The target was a DUF4143 domain-containing protein from Bifidobacterium.

Target sequence: MQRGILDLYRQDIAKYAATKMHIRSIFDAIPSQLDKKNKRFVLADLSKSARMERYASDFMWLADAGVVILCRNVTEPVSPLKINEHRSLMKVFMADVGLLSAFGMGDARRELLTGDAGINWGSFLENLIAQELLAHGLEPYYYDRARIGEVDFLVERDGQVIPIEAKSGKDYTRHAALNNLLAVREWGLDQAIVLCTDNVSVDDDEPAITYMPWYMTMFIEKPQPEHIIIEEP

Starting minibinder sequence: MSERQRREREKFIEDLDRLVELLSRVPPDRVIRVGRFSVRVSQLSSPDRIERAKEEANRREGPSLGFSIALMLLVRENR

Co-folded model of the target and the binder:
Amino acid sequence: MQRGILDLYRQDIAKYAATKMHIRSIFDAIPSQLDKKNKRFVLADLSKSARMERYASDFMWLADAGVVILCRNVTEPVSPLKINEHRSLMKVFMADVGLLSAFGMGDARRELLTGDAGINWGSFLENLIAQELLAHGLEPYYYDRARIGEVDFLVERDGQVIPIEAKSGKDYTRHAALNNLLAVREWGLDQAIVLCTDNVSVDDDEPAITYMPWYMTMFIEKPQPEHIIIEEP
Amino acid sequence: MSERQRREREKFIEDLDRLVELLSRVPPDRVIRVGRFSVRVSQLSSPDRIERAKEEANRREGPSLGFSIALMLLVRENR
């Protein structure tokens, strides 16, 4: 069943790819690109002459079709994130994390049946977070610069930029890149979220860090409209 | 406890109630496997489980990563 789902996606792309050869190349590369330490999608891996000017519409097509999620790098983590997005640096997730596991599982059915731990949980987990954020209308971005480090996600909620770190280990209070990001006073970041294996707690220093269990990702959402009051002078 | 900590814990309890509502729409005998972990819906949505989850909200240690993944997949499949 899972093998057939991947084949159906490839067949649908092939129908439309009679005019868009780049789209199939992008789709097929997603699992290997996410399996790297740095999950940035590297166009040069598709073709040494590949340039974003020629591929941008193909990424947009895949995103608009609901096949992928584009998680773009930002030059600065300030609102609005969209005007600060980097033109070419991005992570590309599957719109459905099940596609990622099925795609990366050549003989994966055998691994699941035997219980072998061949699945790259890191890329699966980040993809799952990206899916949940986007399902709630929160477009995911990320930050990665050498002096700061990598912060997994940034979202914009109620005009504020909120960094989100995902920690799978018991050492989840060690988040140096997040601390570096929050320390830049010019950026005005006043809160962050760390997804972890503990129940909700708040480090109420300035800026505040809220720790929460991973499943609470499904409740990271936009504020309800009834709590937004706009008053004119 | 600070005002922000209190607000986040109150929201956490409210979100647990929302989670149970979401799970009530899923067949209770449904089982989800993630790698070597499996979770039956009835273990998550029973009234006793909800009260235990609220009591456990004051505990530092939360559910395992595998449990969280299974829960998110389960809710997503029934959205």

All structures and effects on binding described here were predicted by computation, and none was measured.

## Variant 1: Arg60Glu

Arg60, in the binder's second helix, formed a salt bridge with target Asp198 and a hydrogen bond with target Tyr172. Changing it to glutamate was predicted to impair binding. Both interactions disappeared, leaving only a backbone hydrogen bond to target Asn199. The charge reversal probably replaced attraction to Asp198 with repulsion.

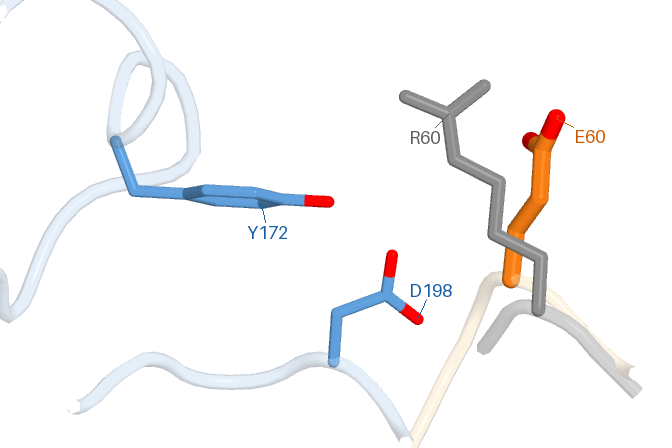
Arg60Glu beside target Tyr172 and Asp198, with the old side chain in gray, the new one in orange and target residues in blue. Throughout, dashed lines are the polar contacts of just the one model drawn; the discussion ignores those that don't recur across predictions.

## Variant 2: Glu8Leu

In the binder's first helix, Glu8 rested against target Val202 and Thr210. The leucine variant ranked lower than the starting design. Leu8 additionally reached target Val200 and Ser201, but binder Phe12 and Leu19 lost contact with target Pro213 and Tyr215, respectively. The local gain may have come at the expense of packing further along the helix.

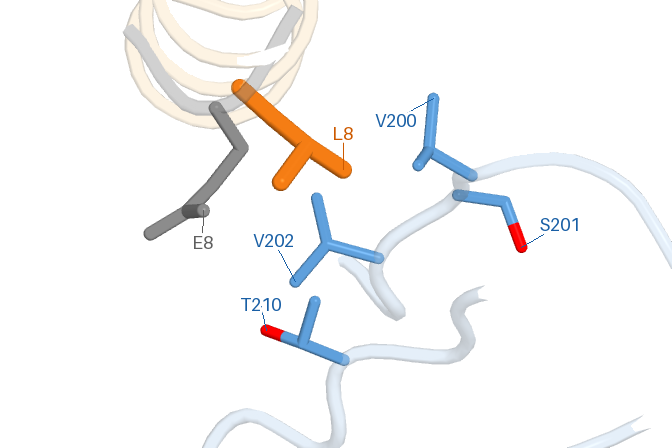
Glu8Leu with target Val200, Ser201, Val202 and Thr210.

## Variant 3: Asp15Asn

Binder Asp15, also in the first helix, lay against target Met216 and Phe219. With asparagine there, the design was predicted to bind far more tightly and became the running best. Asn15 kept the same partners, while binder Glu56 gained a hydrogen bond to target Asn199 and binder Met72 reached target Met218. A neutral amide is probably easier to bury against nonpolar side chains than a carboxylate of similar size.

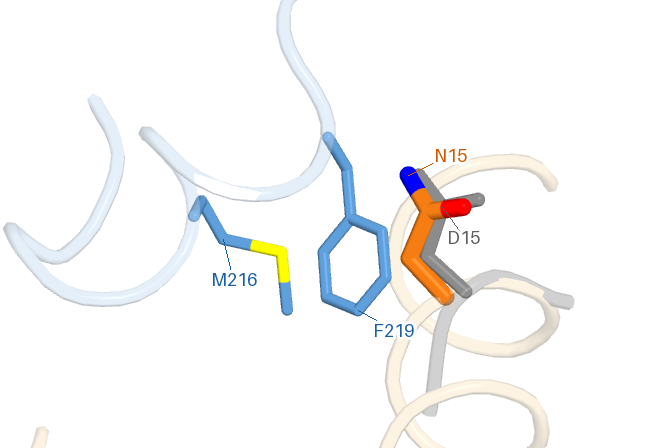
Asp15Asn with target Met216 and Phe219.

## Variant 4: Glu77Gln

Glu77, in the binder's third helix, made a salt bridge with target Arg109. The predicted effect of glutamine was negative. Gln77 had no steady contact with the target, suggesting that this acid, unlike Asp15, was useful for its charge.

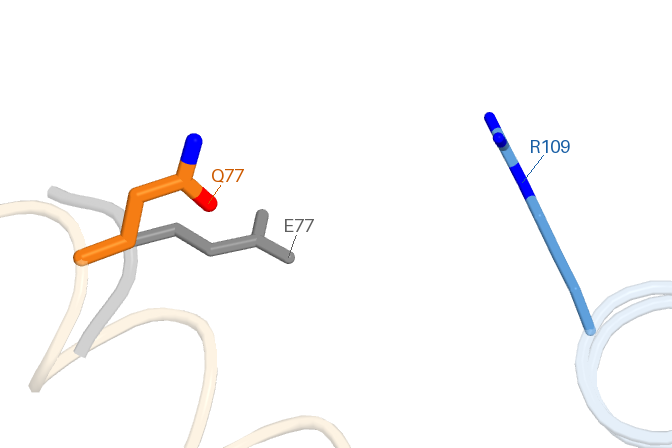
Glu77Gln with target Arg109.

## Variant 5: Val75Ser

Nearby in the third helix, binder Val75 touched target Met218. The serine variant was expected to be a much weaker binder. Ser75 still met the methionine, but a small polar group was probably a poor substitute for valine's methyl groups. Hydrogen bonds from the second helix to target Asn199 were also lost.

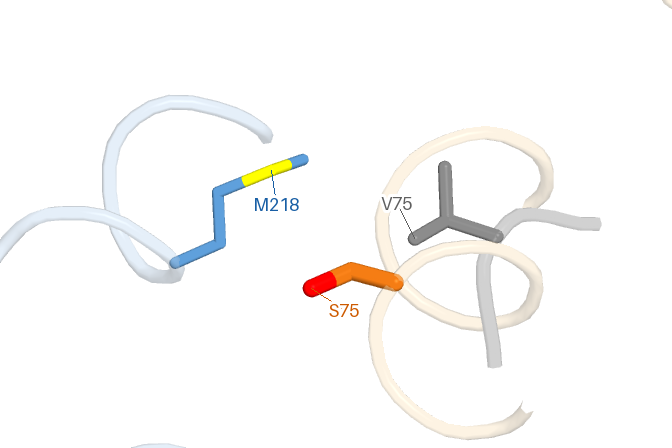
Val75Ser with target Met218.

## Variant 6: Glu56Ala

Glu56, in the binder's second helix, lay against target Asn199 and hydrogen-bonded to it through both side chain and backbone. Truncation to alanine was predicted to impair binding greatly. Only the backbone bond survived, and the third helix lost contacts with target Leu128 and Glu132. The glutamate side chain apparently helped seat the binder on this target loop.

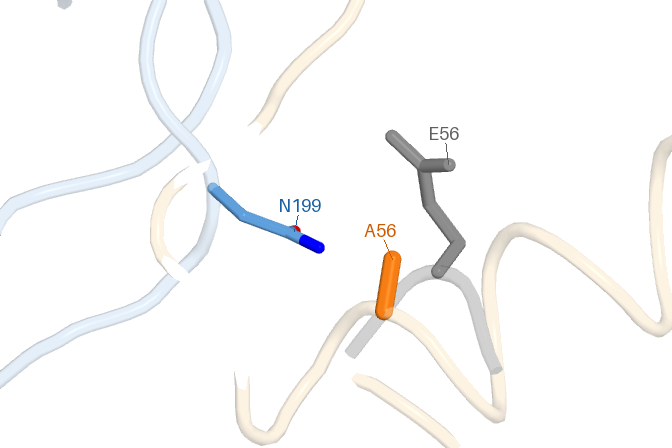
Glu56Ala with target Asn199.

## Variant 7: Asn15Phe

Binder Asn15, which contacted target Met216 and Phe219, was changed to phenylalanine. This variant ranked far lower than the running best. It could not be placed reliably on the target, so its contacts were unknown. Despite the nonpolar surroundings, there may have been too little room for a ring.

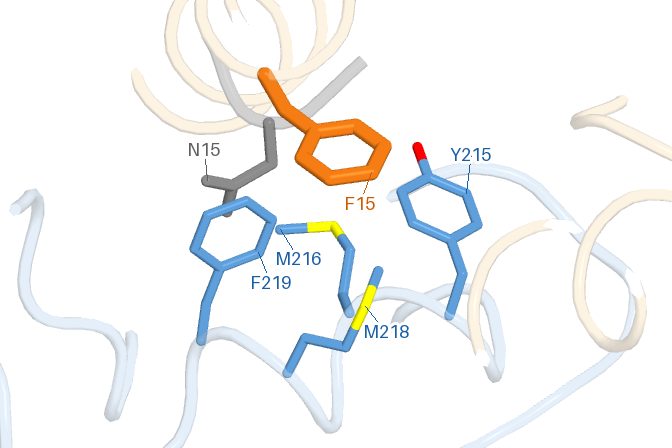
Asn15Phe with target Tyr215, Met216, Met218 and Phe219.

## Variant 8: Arg60Gln

In the running best, binder Arg60 held only a backbone hydrogen bond to target Asn199. The glutamine variant was predicted to bind much more weakly. Gln60 kept that bond and added one to target Asp198, but binder Glu56 lost its side-chain hold on Asn199. Since both replacements at position 60 removed a positive charge, attraction to Asp198 may have mattered even without a steady salt bridge.

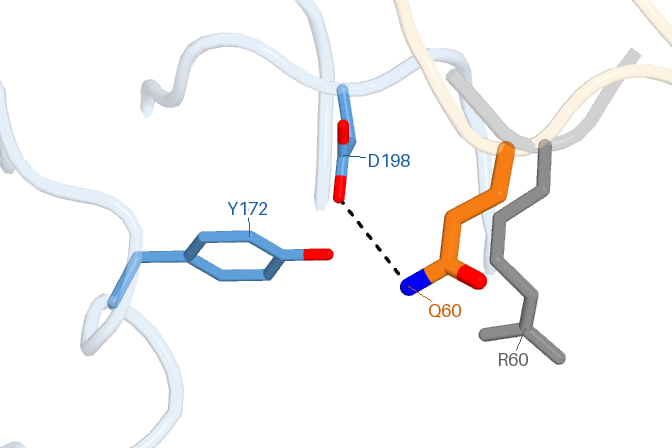
Arg60Gln with target Tyr172 and Asp198.

## Variant 9: Leu19Gly

Leu19, in the binder's first helix, nestled against the rings of target Tyr215 and Phe219. Glycine had a strongly negative predicted effect. No dependable model of the complex emerged. Removing the side chain plausibly cost both hydrophobic packing and helix stability, as glycine makes a backbone more flexible.

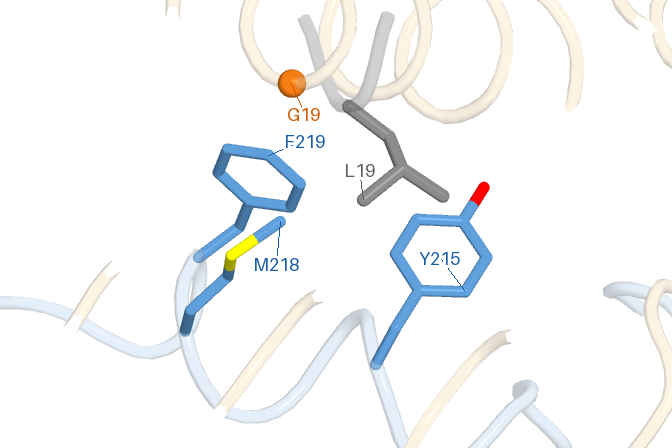
Leu19Gly with target Tyr215, Met218 and Phe219.

## Variant 10: Arg4Leu

Near the binder's amino terminus, Arg4 lay across target Val202 and Ala208 and formed a salt bridge with target Asp204. Leucine was predicted to impair binding severely. Leu4 touched Val202 and Asp204 but could not pair with the charge, a likely cause of the decline. Binder Glu56 also lost its side-chain contacts with target Asn199.

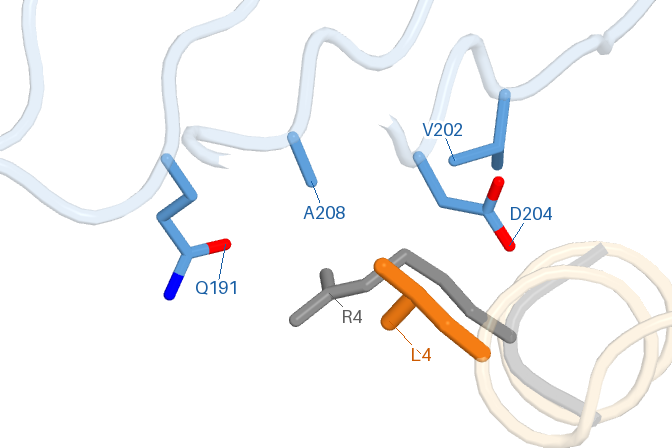
Arg4Leu with target Gln191, Val202, Asp204 and Ala208.

## Variant 11: Glu56Arg

Arginine replaced binder Glu56, whose side chain and backbone both engaged target Asn199. The result was expected to be a far weaker binder. Like alanine, arginine retained only the backbone bond, again suggesting a role for the glutamate side chain. Backbone hydrogen bonds from binder Arg60 and Gly62 to the same target loop vanished too.

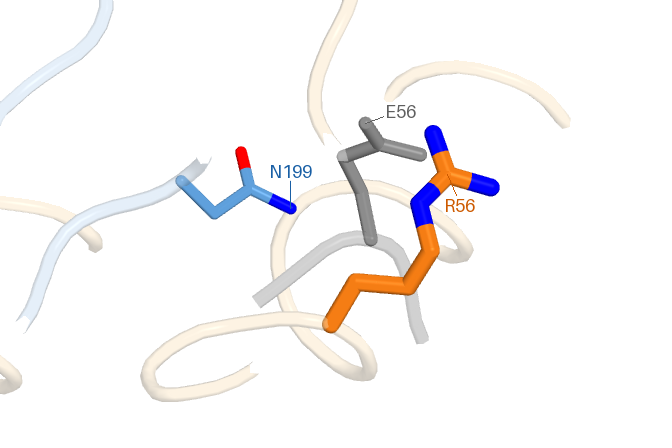
Glu56Arg with target Asn199.

## Variant 12: Asn15Trp

Tryptophan took the place of binder Asn15 beside target Met216 and Phe219. The variant ranked far lower. As with phenylalanine, the bound arrangement was uncertain. Taken together, the mutations here suggested a site suited to a compact, uncharged residue.

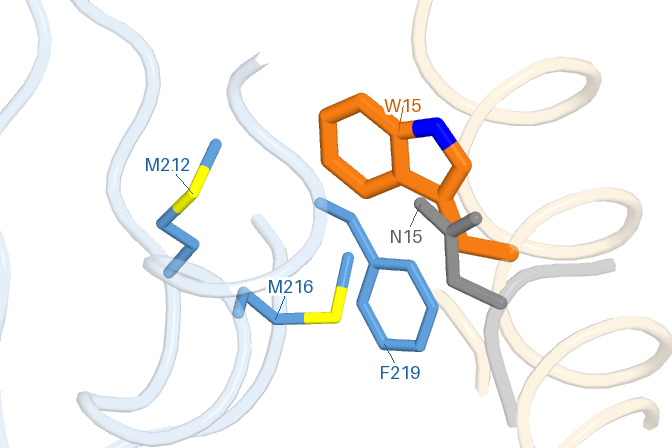
Asn15Trp with target Met212, Met216 and Phe219.

## Variant 13: Lys54Phe

Lys54, in the binder's second helix, had no persistent contact with the target. Phenylalanine was predicted to improve binding, and the mutation joined Asp15Asn in the running best. Phe54 settled against target Asp198, Asn199, Pro213 and Tyr215. The helix also engaged Asn199 differently, with binder Glu51 and Glu55 taking over hydrogen bonding from Glu56. The gain could have come from the ring's packing, from this rearrangement, or both.

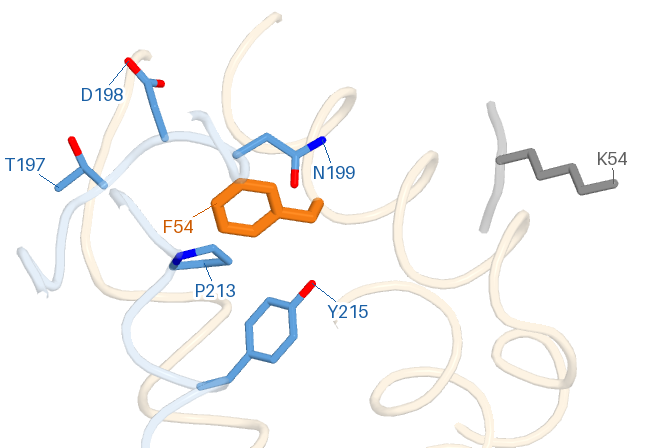
Lys54Phe, with the old binder laid onto the new pose, beside target Thr197, Asp198, Asn199, Pro213 and Tyr215.

## Variant 14: Phe54Asp

Binder Phe54, lying against target Asp198, Asn199, Pro213 and Tyr215, was changed to aspartate. Predicted binding was about the same, and the running best kept phenylalanine. Asp54 only grazed Pro213 and Tyr215, while binder Pro63 gained contacts with target Lys170 and Thr197. The ring therefore seemed dispensable, and the earlier gain may have owed more to removing lysine or reseating the helix.

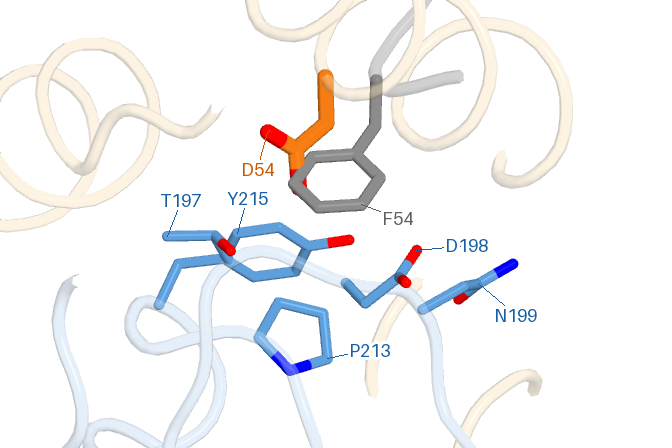
Phe54Asp with target Thr197, Asp198, Asn199, Pro213 and Tyr215.

## Variant 15: Arg4Leu

In the running best carrying Phe54, binder Arg4 touched target Val202 and Ala208 but no longer paired with target Asp204. This time the leucine variant ranked about level, and it was not carried forward. Leu4 again contacted Val202 and Asp204. The mutation that had been so costly before was probably tolerated because there was no salt bridge left to lose.

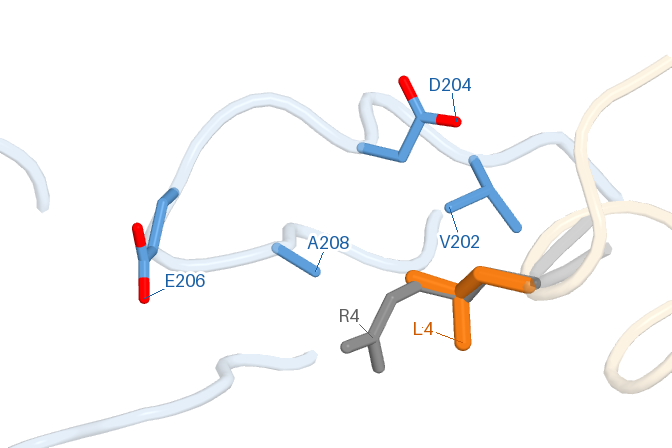
Arg4Leu with target Val202, Asp204, Glu206 and Ala208.

## Variant 16: Arg76Met

Arg76, in the binder's third helix, formed a salt bridge with target Asp96. The predicted effect of methionine was roughly neutral, so arginine stayed. Met76 lay against target Leu128 and Gln131 instead, and this packing may have offset the lost ion pair.

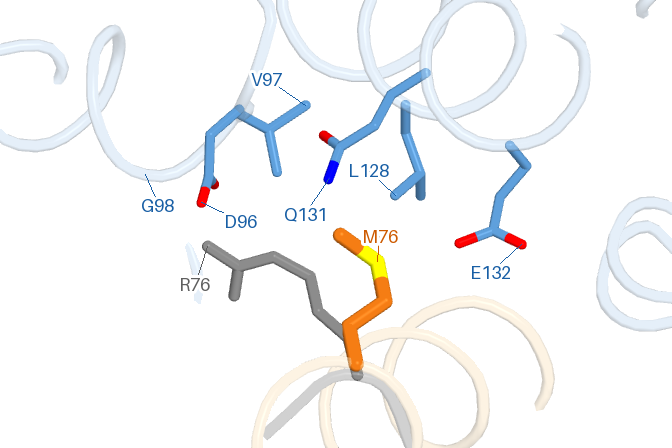
Arg76Met with target Asp96, Val97, Gly98, Leu128, Gln131 and Glu132.

## The final design

The best design overall was Asp15Asn + Lys54Phe. It was predicted to bind far more tightly than the starting design, with a confidently modelled interface.

Final sequence: MSERQRREREKFIENLDRLVELLSRVPPDRVIRVGRFSVRVSQLSSPDRIERAFEEANRREGPSLGFSIALMLLVRENR

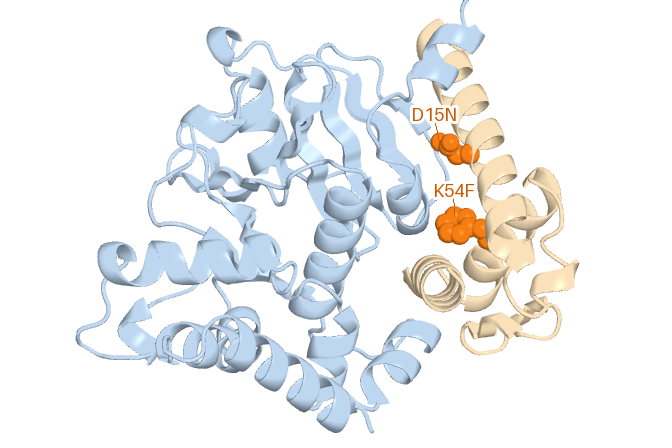
The whole final complex, with the target in pale blue, the binder in pale orange and the side chains that differ from the start as orange spheres.

## What the predictions favored

The predictions favored nonpolar cover over the target's stretch from Pro213 to Phe219. Binder Phe12, Leu16, Leu19 and Leu22 supplied it from the first helix, and Leu65, Ile69, Leu71, Met72 and Val75 from the third. Of these, only positions 19 and 75 were tested, and both favored keeping the aliphatic side chain. At binder position 15, compact, neutral asparagine was preferred to an acid or a large ring.

Around this core, the predictions favored polar partners: an acid at binder position 77 for target Arg109, arginine at 60 near target Asp198, and second-helix glutamates for target Asn199, first at 56 and later at 51 and 55. Binder position 54 accepted phenylalanine or aspartate in place of lysine, and position 76 accepted arginine or methionine. Arginine at binder position 4 was preferred to leucine only while it paired with target Asp204.

The changes to avoid, by these predictions, were aromatic bulk or negative charge at binder position 15, glycine or serine in place of the core aliphatic residues, leucine at 8, and removal of side chains that were holding target Asn199 or forming the salt bridge with target Arg109.